Designing a minibinder for integration host factor subunit alpha

Target, integration host factor subunit alpha from Pseudomonadota: MSKTVTKNDLIQVVIDNSTLTRQDAYKLVEDFFDVMTKSLEDGDEVKVSGFGNFILRDKNPRVGRNPKTKEEFPISARRVVSFHTSNLLKEQIKDYKPE

Starting binder, 69 residues: SSKELRRLRAKAEKYAIEMAREIRKFEKEIEGMSEEEREEFRQAFMIGALYAIIQAIKEVKEEEEAEEQ

The two are predicted to dock like this:
């Protein structure tokens, strides 16, 4: 059984860690994906055009594992994306729980 | 606050652009993926997005703390 981070999980993280309302958090997350989609489309009609639909429209959500808000995020977002996608078939950055 | 929202948007947009650039590097791999592999990639991508947003929040908090000195 696999766990999936959903758009709602992203929104909730914003709410839990900022003073934003749910409405503002929702808009922040929507803007995040809108910017990403437009950035992907700027490439020479790159056939990742379905990626926005891949992530946002054709979601197959499962309950995501809730990592505690601890110092378990050791790398930048750029490195996290590269690391996770490079290790799709193998051990990724794990759900560390060092205390 | 509206100042917090503006700061978070700026950071999140920066990371969204960086993630898009990283995804382009895997373009051939993504297009060749089976449906099962695409689902796993989607899961990894959503984890990356989660971390990007958490990092944006951390950076805004750090900036606000520096301004209070």
């Amino acid at each position: 059984m696999s766990k999936t981070v959903t758009k709602n999980d992203l929104i909730q993280v914003v709410i839990d860690n900022s003073t934003l309302t749910r409405q503002d958090a929702y808009k922040l997350v929507e803007d995040f994906f809108d910017v990403m989609t437009k950035s992907l489309e700027d490439g020479d009609e790159v056939k990742v055009s379905g990626f926005g639909n891949f992530i946002l429209r054709d979601k197959n959500p499962r309950v995501g594992r809730n990592p505690k808000t601890k110092e378990e995020f050791p790398i930048s977002a750029r490195r996290v994306v590269s690391f996770h996608t490079s290790n799709l078939l193998k051990e990724q950055i794990k759900d560390y729980k060092p205390e | 606050s509206s100042k917090e929202l503006r700061r978070l948007r700026a950071k999140a947009e920066k990371y969204a652009i960086e993630m898009a650039r990283e995804i382009r590097k895997f373009e051939k791999e993504i297009e060749g993926m089976s449906e099962e592999e695409r689902e796993e990639f989607r899961q990894a991508f959503m984890i990356g997005a989660l971390y990007a947003i958490i990092q944006a929040i951390k950076e805004v908090k750090e900036e606000e703390e520096a301004e209070e000195q």

The binder's two helices begin against a largely hydrophobic face of the target, including L28, F32, F33, V35 and M36, with D31 at its edge. All structures and binding effects here come from computation, not experiment. Swap positions always refer to the binder.

Q: Round 1 swaps E to L at position 22, F to Y at 26 and I to A at 47. Only I47 reaches the target, grazing V5. True or false: predicted binding changes very little from the start.

A: False; it deteriorates. The binder shifts, L22 meets target F51 and F54, and Y26 hydrogen-bonds to target N53 and F54. Binder M19 loses target M36, so the new contacts may come at the central fit's expense.

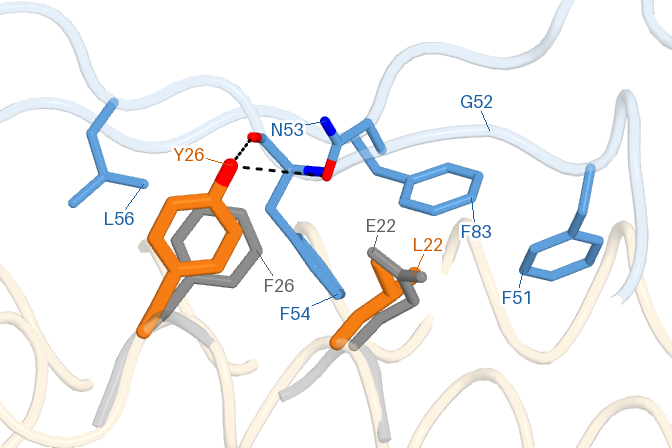
E to L at 22 and F to Y at 26 near target F51, N53 and F54, with old side chains gray, new ones orange and target residues blue. Here and below, any dashes link polar atoms that lie close in one sampled model; the description keeps to bonds found in a majority of the models.

Q: Round 2 swaps A to Q at position 12, E to S at 27 and R to G at 38. The originals respectively graze target L28 and F32, touch V46 and touch F54. Would you expect a looser hold?

A: Yes, the predicted hold loosens. Q12 hydrogen-bonds to target L28's backbone, but S27 and G38 lose their contacts. Glycine may also destabilize the helix.

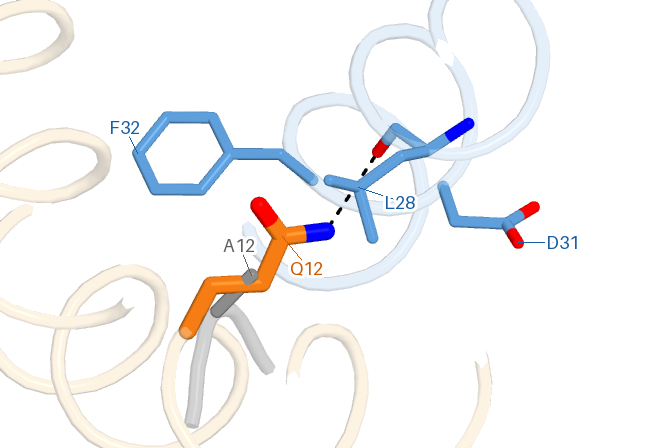
A to Q at 12 beside target L28, D31 and F32.

Q: Round 3 swaps L to M at position 5, L to I at 50 and I to T at 57. The old residues cover target L20 and D24; V5, L10 and V13; and V14 and N17. Is this a step backward?

A: Yes, predicted binding worsens. Despite new contacts for M5, I50 gives up target V13 and T57 gives up V14, probably uncovering a hydrophobic patch.

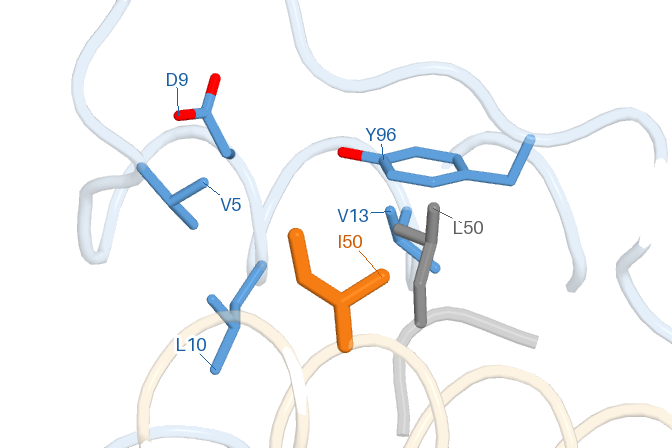
L to I at 50 among target V5, L10, V13 and Y96.

Q: Round 4 swaps E to S at position 4, M to F at 19 and A to F at 20. E4 hydrogen-bonds to target T19, M19 touches F32 and M36, and A20 touches S39 and L40. True or false: predicted binding hardly changes.

A: False; it deteriorates greatly, and no reliable binding arrangement emerges. Two adjacent rings may overcrowd the interface, though losing E4 could also matter.

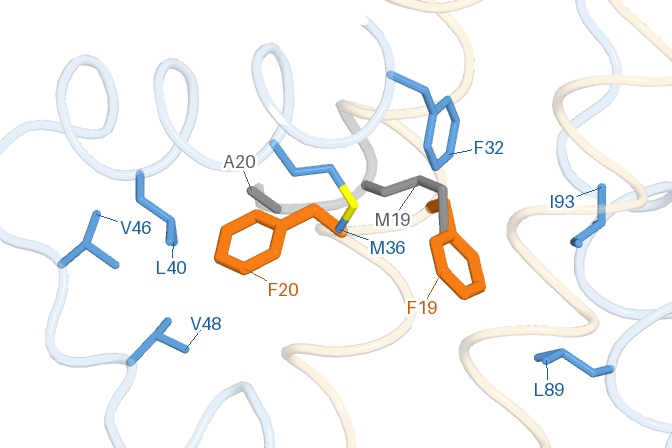
M to F at 19 and A to F at 20 with target F32, M36 and L40.

Q: Round 5 swaps E to R at position 13, E to M at 27 and I to E at 47, whose originals meet target V35, V46 and, faintly, V5. Should the hold loosen?

A: No, it is predicted to tighten, making this the running best. R13 keeps target V35 and forms a salt bridge with D31, a plausible benefit of reversing the charge beside an acid. M27 and E47 touch little, but the binder also shifts toward target V48 and F51, so credit is uncertain.

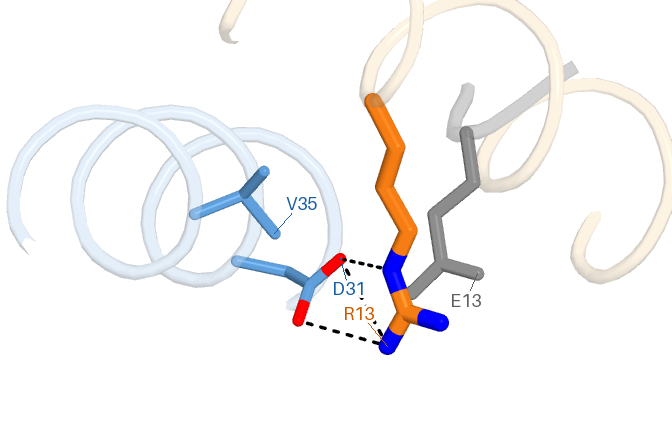
E to R at 13 beside target D31 and V35.

Q: Round 6 swaps R to L at position 21, F to D at 41 and G to P at 48. R21 rests on target E45, F41 on F54 and V81, and G48 brushes F51 and F83. Would this set the binder back?

A: Yes, predicted binding is far worse, with no dependable placement. Proline probably disrupts the second helix, and aspartate suits a hydrophobic surface poorly.

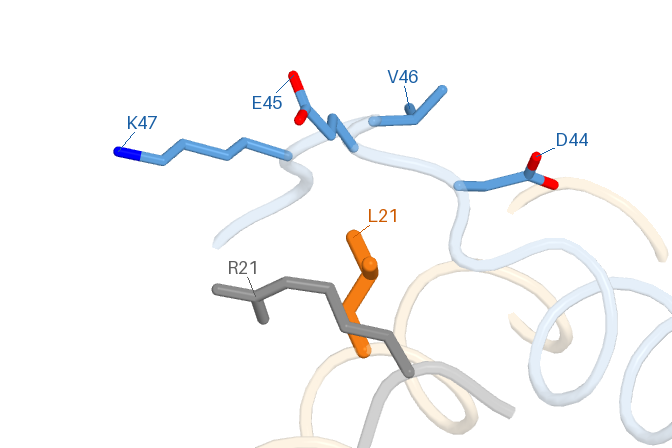
R to L at 21 with target D44, E45, V46 and K47.

Q: Round 7 swaps A to M at position 12, R to F at 24 and A to S at 44. A12 grazes target L28 and F32, R24 hydrogen-bonds to the S39 and D44 backbones, and A44 touches F54, V81 and S82. True or false: predicted binding stays much the same.

A: True, and the running best stands. In a shifted pose, M12 sits more firmly on target L28 and F32, perhaps offsetting the contacts surrendered at 24 and 44.

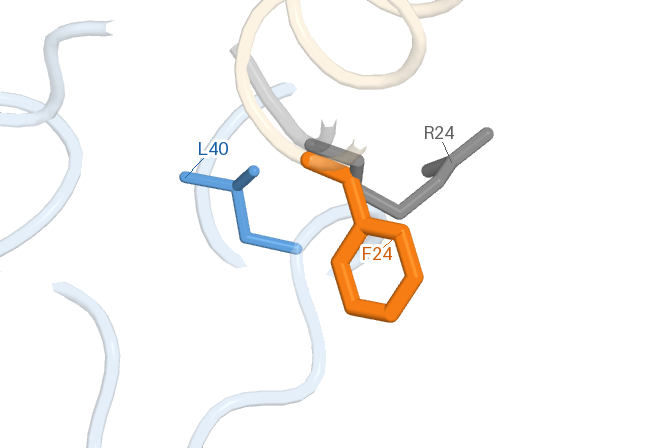
R to F at 24 near target L40.

Q: Round 8 swaps I to R at position 17, E to Q at 22 and Q to L at 55. I17 touches target V35, D44 and V46, E22 touches N53 and F54, and Q55 skims L89 and Q92. Would you expect the grip to weaken?

A: No, the predicted grip strengthens, and all three swaps join the running best. R17 adds a salt bridge to target D44, Q22 hydrogen-bonds to G52's backbone, and L55 nestles against F51, L89 and I93. Each seems matched to its surroundings, though none is tested alone.

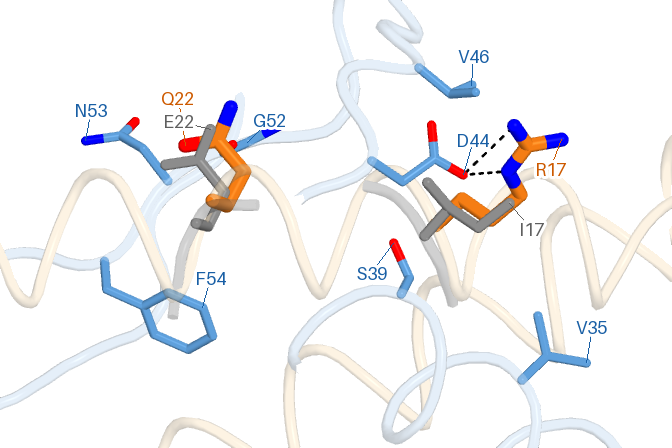
I to R at 17 and E to Q at 22 near target D44, G52 and F54.

Q: Round 9 swaps F to V at position 45, Y to M at 51 and I to L at 54. F45 lies on target F33 and M36, Y51 on F83, T85, I93 and K97, and I54 on I93, Y96 and K97. Is this a step backward?

A: No, the prediction is more like standing still, and nothing is kept. V45 trades target F33 for F54, M51 reaches F51 and L54 adds V13, so the hydrophobic contact seems merely redistributed.

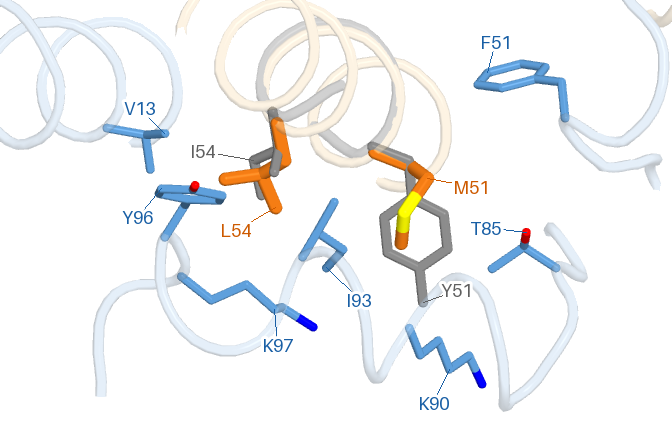
Y to M at 51 and I to L at 54 near target V13, F51, I93 and Y96.

Q: Round 10 swaps E to R at position 18, F to M at 26 and A to L at 44. E18 touches target K47 and F51 and hydrogen-bonds to V48's backbone, while F26 and A44 adjoin F54 and V81. True or false: predicted binding barely moves.

A: False; it deteriorates. R18 loses its contacts, possibly repelled by target K47, and both M26 and L44 leave F54.

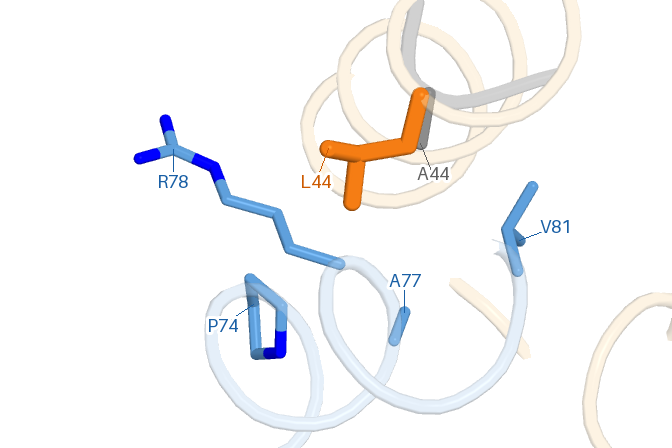
A to L at 44 near target A77, R78 and V81.

Q: Round 11 swaps R to V at position 17, F to M at 26 and G to S at 48. R17 pairs with target D44, F26 covers F54, L56 and V81, and G48 grazes F51 and F83. Does the hold slacken?

A: No, the predicted hold is about the same, and the running best stays. V17 loses the salt bridge and M26 keeps only target F54, while S48 meets F54 and F83. Either that compensates, or the salt bridge and ring are dispensable.

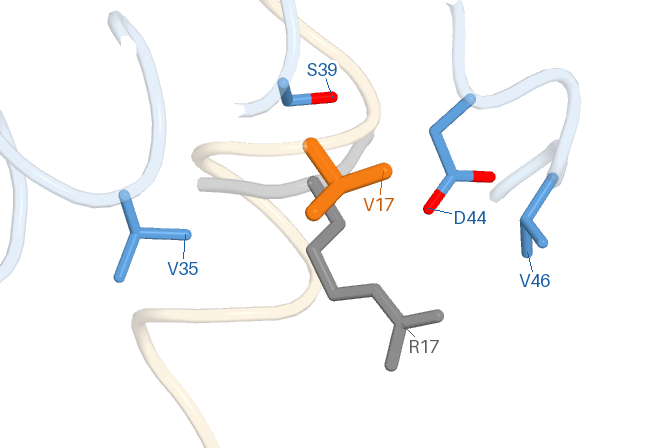
R to V at 17 beside target V35, D44 and V46.

Q: Round 12 swaps E to A at position 40, A to N at 52 and I to V at 53. E40 touches target V80, A52 and I53 both touch F32, and A52 also meets F51. Would the binder lose ground?

A: Yes, predicted binding falls sharply. A40 only brushes the target, and neither N52 nor V53 retains F32, suggesting that this ring wants close nonpolar partners.

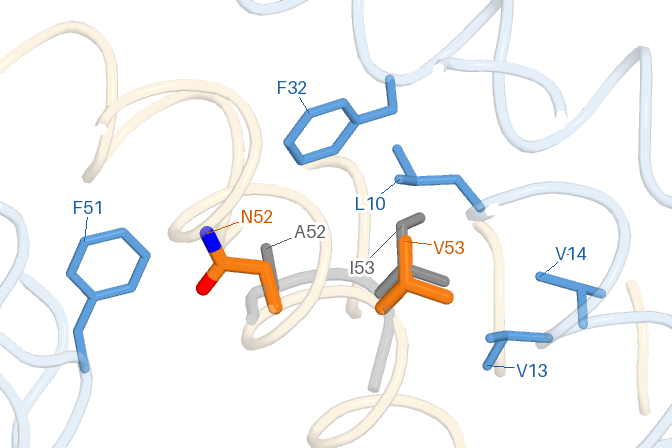
A to N at 52 and I to V at 53 near target L10, V13, F32 and F51.

Q: Round 13 swaps E to R at position 18, R to H at 24 and K to Y at 58. E18 binds target V48's backbone, R24 pairs with E45, and K58 grazes Q92 and Y96. True or false: predicted binding changes little.

A: False; it declines. R18 finds target S49's backbone and Y58 leans on Y96, but the salt bridges to E45 and D44 disappear. Arginine at 18 again looks ill suited near target K47.

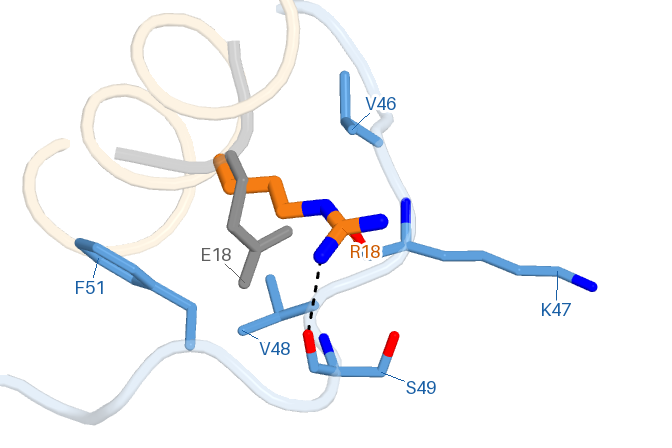
E to R at 18 beside target K47, V48 and S49.

Q: Round 14 swaps I to L at position 23, F to Y at 41 and A to N at 52. I23 and F41 both touch target F54, and A52 touches F32 and F51. Would you expect a looser hold?

A: Yes, far looser in the prediction. L23 and Y41 leave target F54, and binder positions 52 and 53 again lose F32. Polar N52, shared with round 12, is the leading suspect.

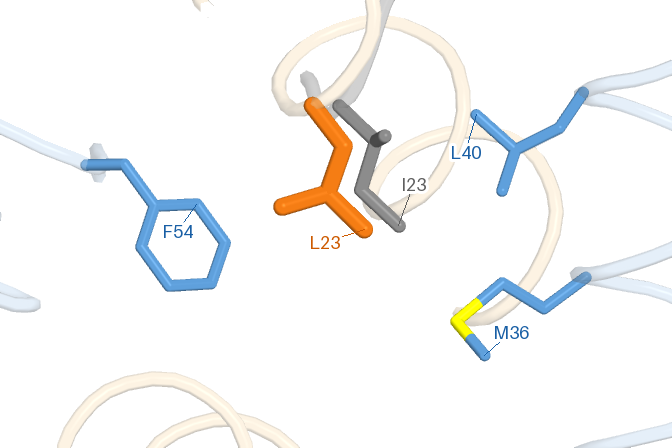
I to L at 23 near target M36, L40 and F54.

Q: Round 15 swaps E to D at position 18, E to R at 40 and I to A at 53. The originals contact target K47, V48 and F51; V80; and F32. Is this a step backward?

A: Yes, a large one in predicted binding. The shorter D18 loses the backbone hydrogen bond, A53 loses target F32, and R40 approaches target R78, which probably repels it.

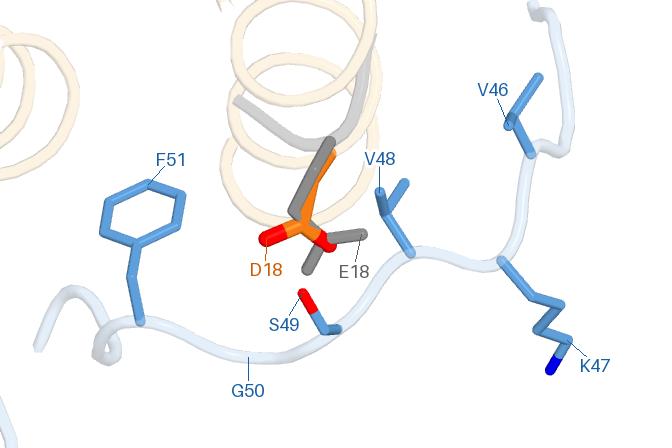
E to D at 18 beside target K47, V48 and F51.

Q: Round 16 swaps M to D at position 19, R to M at 24 and E to P at 36. M19 touches target F32, M36, F51 and F54, R24 binds S39, D44 and E45, and E36 has no lasting contact. True or false: predicted binding holds steady.

A: False; it deteriorates. The binder shifts, D19 keeps only target M36, and M24 loses the polar bonds. A charge among aromatic rings is probably costly.

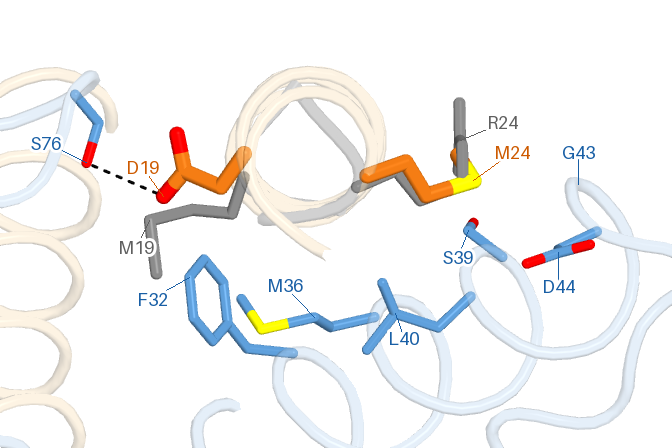
M to D at 19 and R to M at 24 near target F32, M36, L40 and D44.

Q: Round 17 swaps A to G at position 12, Y to M at 51 and K to R at 61. A12 grazes target L28 and F32, Y51 touches F83, T85, I93 and K97, and K61 touches N17. Should the hold loosen?

A: No, it is predicted to tighten, and these swaps are kept. G12 touches little, M51 adds target F51 and L89, and R61 hydrogen-bonds to Y96 and N17's backbone. M51 also appeared in the neutral round 9, so R61 may contribute, but neither is isolated.

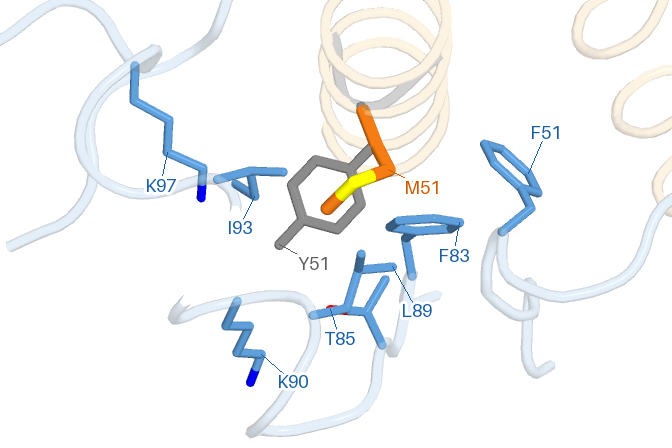
Y to M at 51 among target F51, F83, L89 and I93.

The best design combines rounds 5, 8 and 17 and is predicted to bind far better than the start, with a confidently modelled interface: SSKELRRLRAKGRKYAREMARQIRKFMKEIEGMSEEEREEFRQAFMEGALMAIILAIKEVREEEEAEEQ

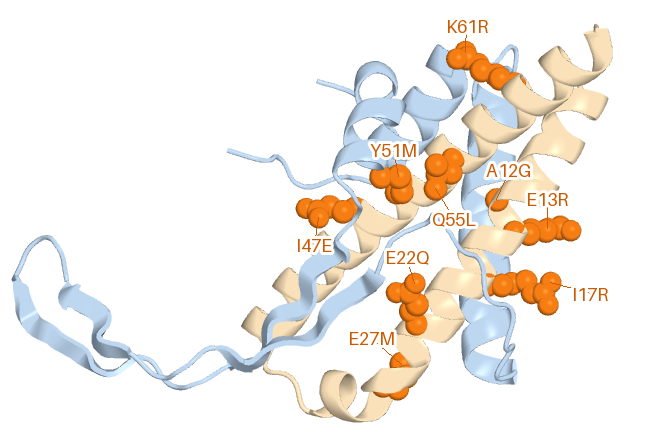
The final complex, with the target pale blue, the binder pale orange and changed side chains as orange spheres.

Because swaps came in threes, individual preferences are inferences. The predictions favor a nonpolar core, with binder M19, A52 and I53 on target F32, L50 and I57 on V13, and M51 and L55 on F51 and L89. Around it they favor arginine at 13 for target D31, arginine at 61 for N17 and Y96, and E18 and Q22 for backbone hydrogen bonds. Arginine at 17 suits target D44 but appears replaceable.

They disfavor polar residues at 19 and 52, smaller side chains at 53, paired rings at 19 and 20, aspartate at 41 together with proline at 48, and positive charges at 18 and 40, near target K47 and R78.